Interviewer: What is the starting design, and how does it sit?

The target is a DUF488 domain-containing protein: MDIRIKRVYDAPSPDDGTRIFVDRLWPRGISKERLAADLWLKGVTPSTELRTWFHKDKERFDEFRKHYLAELAMAGSDMETLRSEAEKGRITLLTAAKDEERNHVVVLKDYLLAAHPKTKRS

The starting minibinder has 94 residues: SKELEKIVKKFAREALSFEGLSKIQRYGLELILNGADTITLEGMKFALKRSQRSLKELKKSGKISKKGAKAYKKIHKAFRKAIKEMKKVEKKNQ

Structure prediction before any mutation:
């Protein structure tokens, strides 16, 4: 399973595979053409409750990760779509998040790799 | 705490025994089981709310069997039981 992460501000590449936007809100200042997303899967984003909780104290990323993993365990049809696309070939998860290491998309990637029935992570 | 971890593990093991689980549900429950030391009361509440939304969406789209819907209902009941137990532990430890 080949999963990449890019910021919405980085240039699209033919090497991105299927481009999937995974933020709740449309990125400011980005046209549909520039985003070039093949899919927008809001159903795999953190809940409003969790985002509000995390926004109060961004140093709680380890706790945010735990809470978000629990939400992803119970995600519905958008998670099925996301997993299906990742099994077909390379996907690139798109986010406007400023912190490239401590964001929900890193957690989502880790979950997808762990949830894949034919892949064992070490 | 070890008490909260035990409650989460009990929940996950019980839920994994239910019939009609989807592959995603089964794997998600296994992740909860293996990471039970990291799951908080708030995390359990968030997961329950997400699961309730997922069931609503699947019913609306017609993409869930009667057996699958029953599995969700059993999972939700198990969530509520575990959350109640976890609330008691947090109240006791204040």
């Amino acid at each position: 399973m080949d999963i990449r992460i890019k910021r919405v501000y980085d240039a699209p590449s033919p090497d991105d595979g299927t481009r999937i936007f995974v933020d709740r809100l449309w990125p400011r200042g980005i046209s549909k053409e520039r985003l070039a997303a093949d899919l927008w899967l809001k159903g795999v984003t953190p809940s409003t409750e969790l985002r509000t909780w995390f926004h109060k104290d961004k140093e709680r990323f380890d706790e945010f990760r735990k809470h978000y993993l629990a939400e992803l365990a119970m995600a519905g049809s958008d998670m099925e779509t996301l997993r299906s696309e990742a099994e077909k070939g390379r996907i690139t998860l798109l986010t406007a998040a400023k912190d490239e290491e401590r964001n929900h998309v890193v957690v989502l990637k880790d979950y997808l790799l762990a949830a894949h029935p034919k892949t064992k992570r070490s | 705490s070890k008490e909260l971890e035990k409650i989460v593990k009990k929940f996950a093991r019980e839920a994994l025994s239910f019939e009609g689980l989807s592959k995603i549900q089964r794997y998600g429950l296994e992740l909860i089981l293996n990471g039970a030391d990291t799951i908080t009361l708030e995390g359990m509440k968030f997961a329950l709310k997400r699961s309730q939304r997922s069931l609503k969406e699947l019913k609306k789209s017609g993409k869930i069997s009667k057996k699958g819907a029953k599995a969700y209902k059993k999972i939700h009941k198990a969530f509520r039981k575990a959350i109640k137990e976890m609330k008691k532990v947090e109240k006791k430890n204040q």

Designer: Every structure and effect on binding here is computed, not measured. The binder mainly uses its second and third helices. On helix 2, I24, Y27 and L31 cover target M79, R83, Y111, A114 and A115. On helix 3, F46 lies against target E49, L50, H67 and E71, while R50 reaches a target loop. Binder L29, S51 and F79 gather around target M74.

Interviewer: With that as the reference, do Y to S at position 27 and T to L at position 38 make a stronger binder?

Designer: No, it is predicted to be equivalent, so the reference stays. Both sit on helix 2. Serine gives up the tyrosine's packing against target A114 and only grazes A115, while leucine meets target K66 as threonine does. The edits may each matter little, or they may cancel.

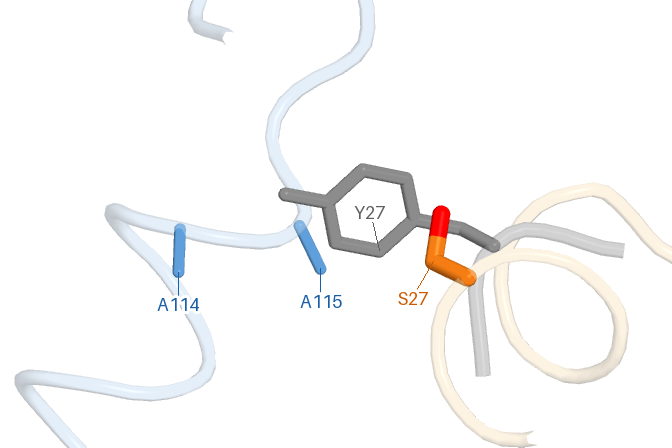
Y to S at position 27 near target A114 and A115, with the old side chain gray, the new one orange and target residues blue. In every panel, a dashed line is a polar contact in that particular model; the text goes by what most predictions agree on, which may be fewer bonds.

Interviewer: Does binding get better or worse with Q to R at position 25 and F to L at position 46?

Designer: Worse, the prediction says. Q25 on helix 2 only brushes target A73, whereas F46 packs broadly. Losing the ring is a plausible cause, but the edits come together and this design has no reliable pose.

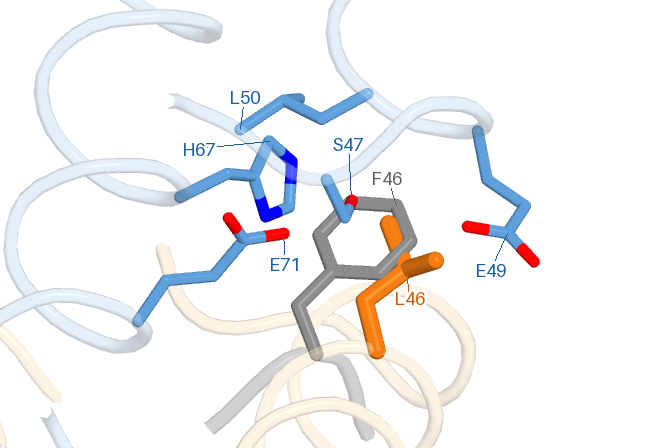
F to L at position 46, with target E49, L50, H67 and E71.

Interviewer: How would you classify G to H at position 35 with T to L at position 38: enhancing, neutral or detrimental?

Designer: Strongly enhancing, as modelled, and this becomes the reference. The contacts don't explain it. On helix 2, position 35 has no lasting target contact before or after, position 38 still rests on target K66, and nearby binder T40 loses its hydrogen bond to target H67. Neither edit appears alone, so neither gets the credit.

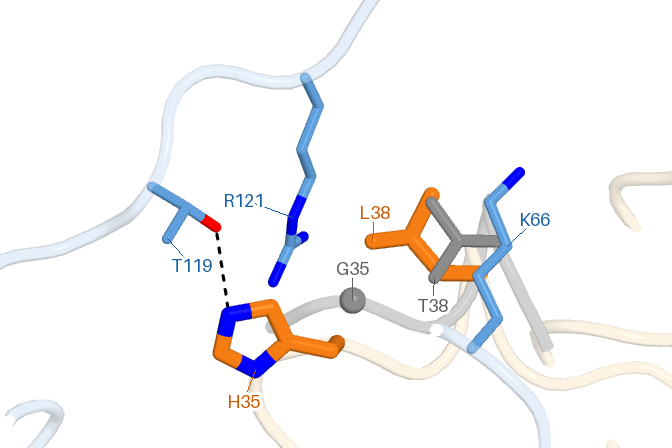
G to H at position 35 and T to L at position 38, with target K66, T119 and R121.

Interviewer: Suppose someone swaps F to T at position 46. Is that an upgrade?

Designer: No, a large predicted downgrade, with no dependable placement. Short, branched threonine probably cannot span the surface that the ring covers, from target E49 and L50 across to H67 and E71.

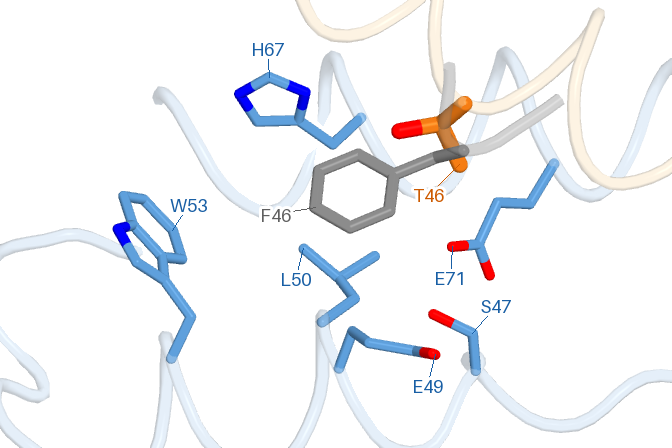
F to T at position 46, with target E49, L50, H67 and E71.

Interviewer: Does R to K at position 50 make a better or a worse binder?

Designer: A far worse one, by computation. This helix 3 arginine hydrogen-bonds to the backbone of target G43 and T45 and forms a salt bridge with target E71. Lysine keeps the packing and the G43 bond but loses the other polar links. Charge alone seems insufficient: arginine's broad guanidinium group can serve several partners at once.

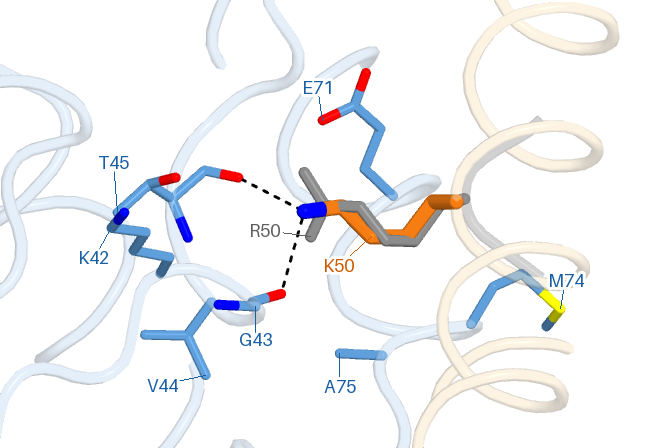
R to K at position 50, with target G43, T45, E71 and M74.

Interviewer: Is G to N at position 43 of the binder expected to increase affinity?

Designer: No, a large decrease is expected. This helix 3 glycine lightly touches target H67 and A70. The new pose is uncertain, but the helices may approach too closely to admit asparagine.

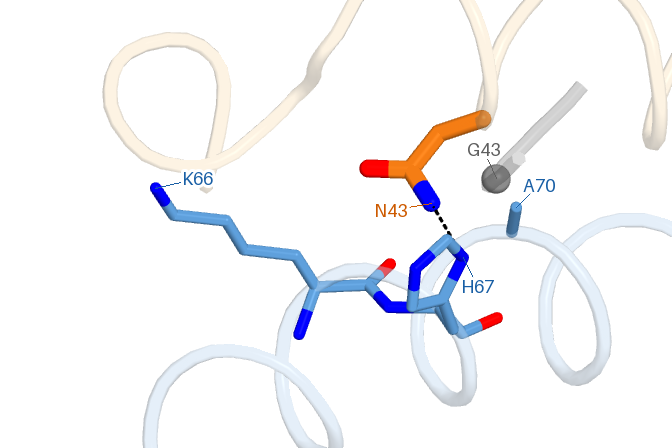
G to N at binder position 43, with target K66, H67 and A70.

Interviewer: Is the design with F to Q at position 46 stronger than the reference?

Designer: No, it is predicted to be much weaker, and its pose is unresolved. Glutamine reaches farther than threonine, but its flexible, polar side chain is presumably a poor substitute for a flat ring against target L50 and H67.

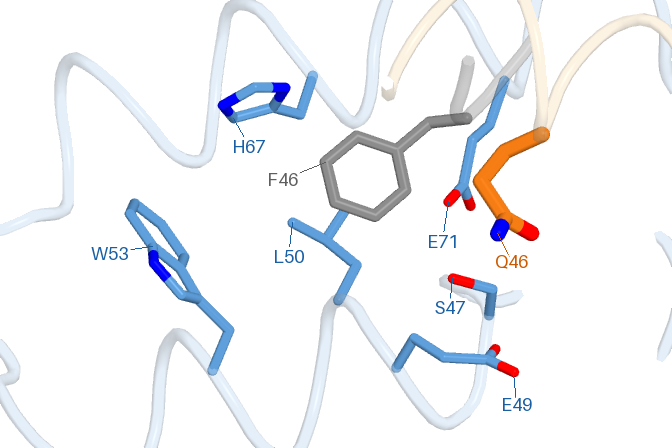
F to Q at position 46, with target E49, L50, H67 and E71.

Interviewer: And with F to Y at position 46, is binding better or worse?

Designer: Much worse, in the prediction. Tyrosine keeps the ring, yet no trustworthy pose emerges. Its hydroxyl may lack room or a partner where phenylalanine fits, which suggests that being aromatic is not enough.

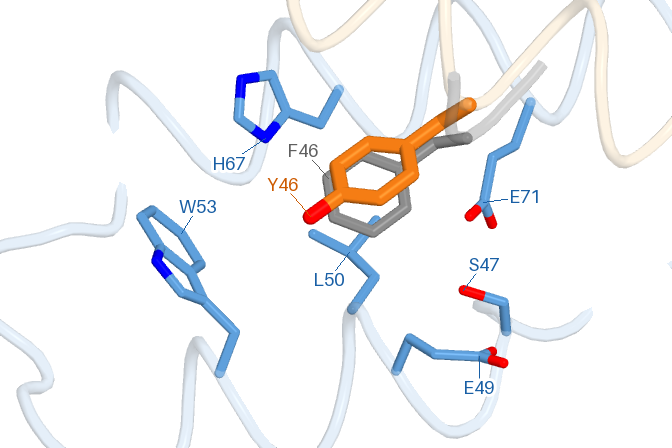
F to Y at position 46, with target E49, L50, H67 and E71.

Interviewer: Is S to N at position 54 enhancing, neutral or detrimental?

Designer: Enhancing, as computed, and it joins the reference. On helix 3, serine hydrogen-bonds to the backbone of target M74 and G76. Asparagine keeps only the M74 bond, and binder R50 stops packing against target A75, so the contacts leave the gain unexplained.

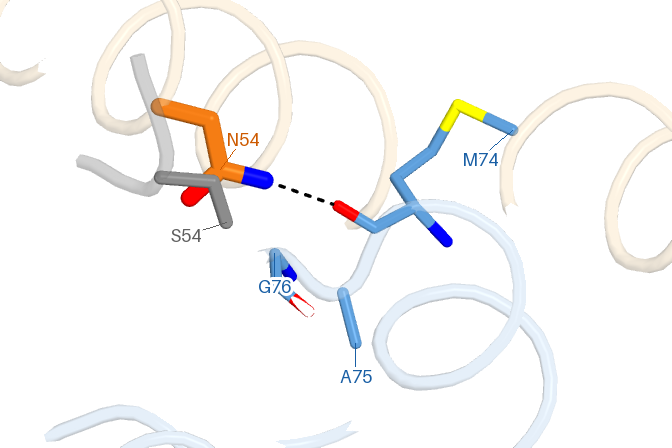
S to N at position 54, with target M74, A75 and G76.

Interviewer: Would F to Y at position 79 be an upgrade?

Designer: No, a steep downgrade is predicted. F79 reaches from helix 4 to target M74, a nonpolar partner well suited to a ring. The tyrosine design cannot be placed with confidence; burying a hydroxyl there may be costly.

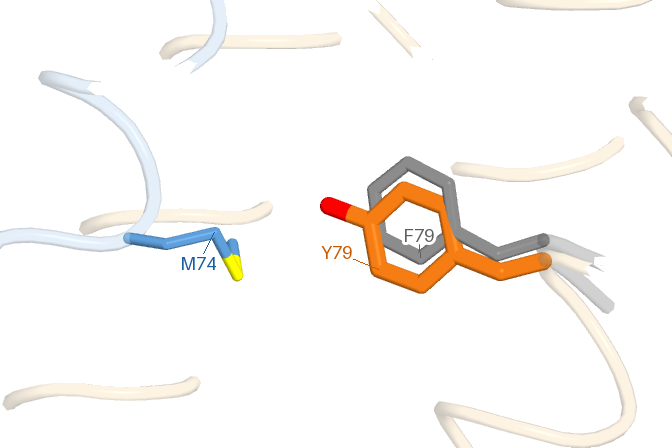
F to Y at position 79, with target M74.

Interviewer: Does R to K at position 53 give a better or a worse binder?

Designer: Neither; modelled binding stays comparable, and the reference keeps arginine. Lysine loses this helix 3 position's salt bridge to target E49 and finds no stable replacement, so that bridge appears to contribute little.

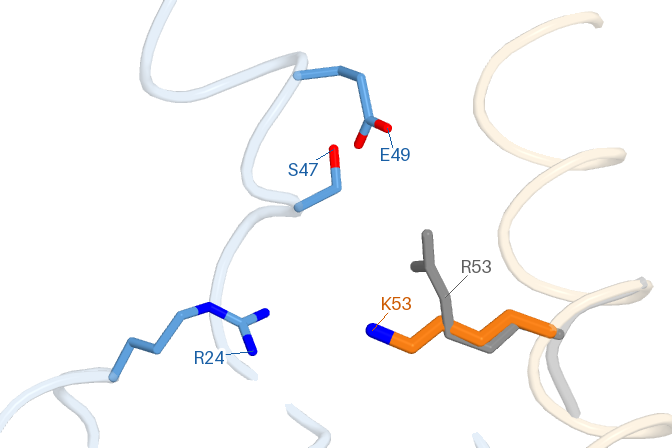
R to K at position 53, with target R24, S47 and E49.

Interviewer: Should G to W at position 28 increase affinity?

Designer: No, a sharp decrease is expected. This helix 2 glycine skims target A73, M74 and Y111. Tryptophan probably overfills the gap, though there is no reliable pose to confirm it.

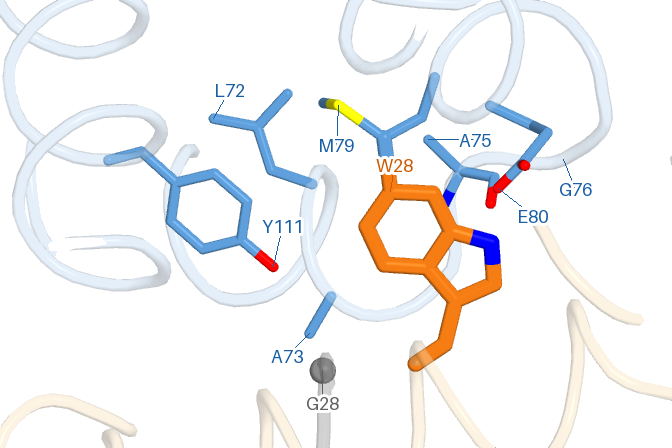
G to W at position 28, with target A73, M79 and Y111.

Interviewer: Does L to F at position 31 give a stronger binder than the reference?

Designer: Yes, far stronger in the prediction, and it is the new reference. Leucine on helix 2 packs against target Y111. Phenylalanine keeps that and adds target L69, A114 and A115, apparently filling a hydrophobic patch more fully. Elsewhere, binder Y27 gains contact with target P117, while binder T40 loses its packing against target H67.

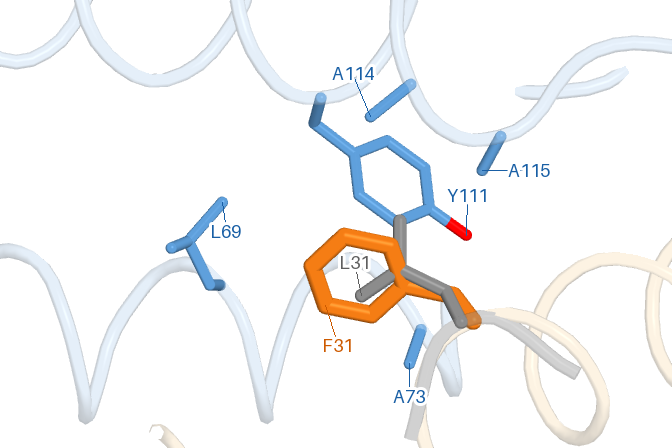
L to F at position 31, with target L69, Y111, A114 and A115.

Interviewer: Does binding improve or worsen with I to R at position 39?

Designer: It is expected to worsen greatly. This loop isoleucine rests on target A70, while arginine finds no steady partner. Target E49 also trades its salt bridge from binder R53 to binder K49. The lost nonpolar contact is a plausible cause.

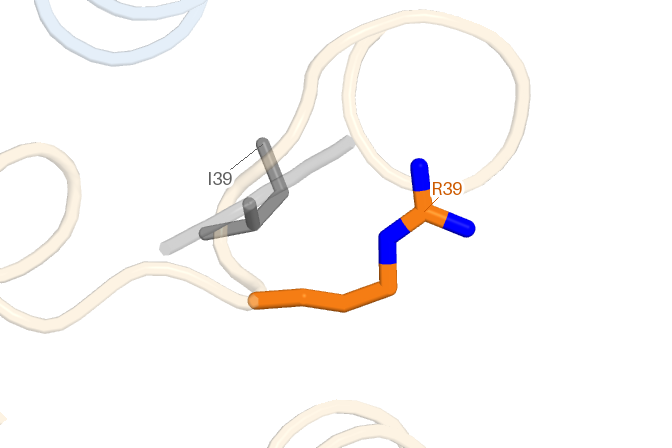
I to R at position 39, with the old binder laid onto the new pose and no target residue close enough to draw.

Interviewer: How would you classify A to L at position 47 with R to K at position 50?

Designer: Strongly detrimental, as modelled, with no convincing pose. In the reference, A47 on helix 3 sits against target A70, and R50 links target G43, T45 and E71. Leucine may crowd the contact, but lysine alone fares badly in an earlier design, so leucine's share is unknown.

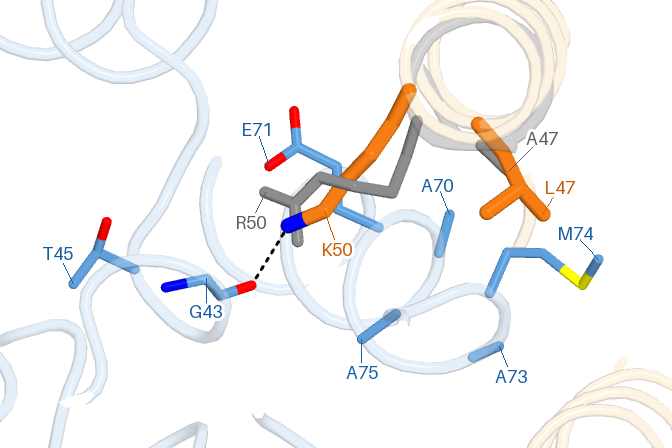
A to L at position 47 and R to K at position 50, with target G43, T45, A70 and E71.

Interviewer: Suppose the edit is T to P at position 40. Is that an upgrade?

Designer: No, the prediction is more of a wash, so threonine stays. In this loop it grazes target K66 and H67. Proline packs against K66, but binder F31 loses target A115, and these small shifts may offset each other.

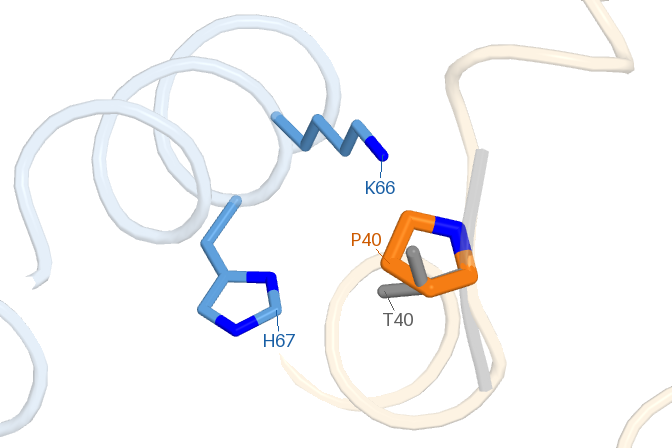
T to P at position 40, with target K66 and H67.

Interviewer: Which design comes out best overall?

Designer: The one carrying L to F at position 31, G to H at position 35, T to L at position 38 and S to N at position 54. It is predicted to bind far better than the start, with a confidently modelled interface.

Its sequence is: SKELEKIVKKFAREALSFEGLSKIQRYGLEFILNHADLITLEGMKFALKRSQRNLKELKKSGKISKKGAKAYKKIHKAFRKAIKEMKKVEKKNQ

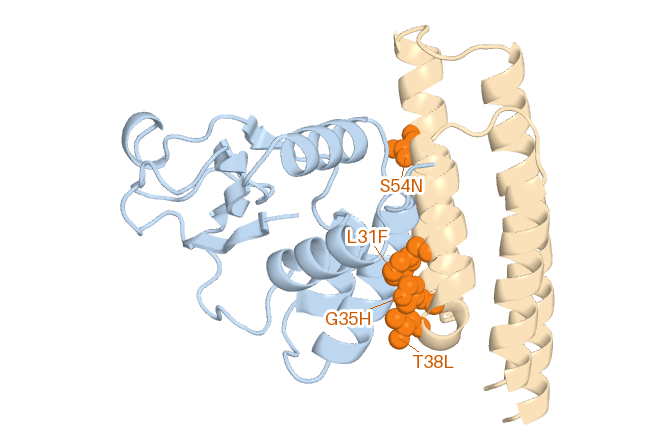
The final complex, with the target pale blue, the binder pale orange and side chains that differ from the start as orange spheres.

Interviewer: What does this target want from a binder?

Designer: The predictions favor phenylalanine at three binder positions: 31 against target L69, Y111, A114 and A115; 46 against target L50 and H67; and 79 against target M74. They favor arginine at 50, joining the target's loop backbone to its E71, and nonpolar isoleucine at 39. They also prefer binder N54 and the pairing of H35 with L38, for reasons the contacts don't reveal.

Lysine at 53 and proline at 40 appear tolerated. The predictions argue against tyrosine at 46 or 79, smaller polar residues at 46, lysine at 50 and arginine at 39. They also favor keeping glycine at 28 and 43, where the target seems to leave little room.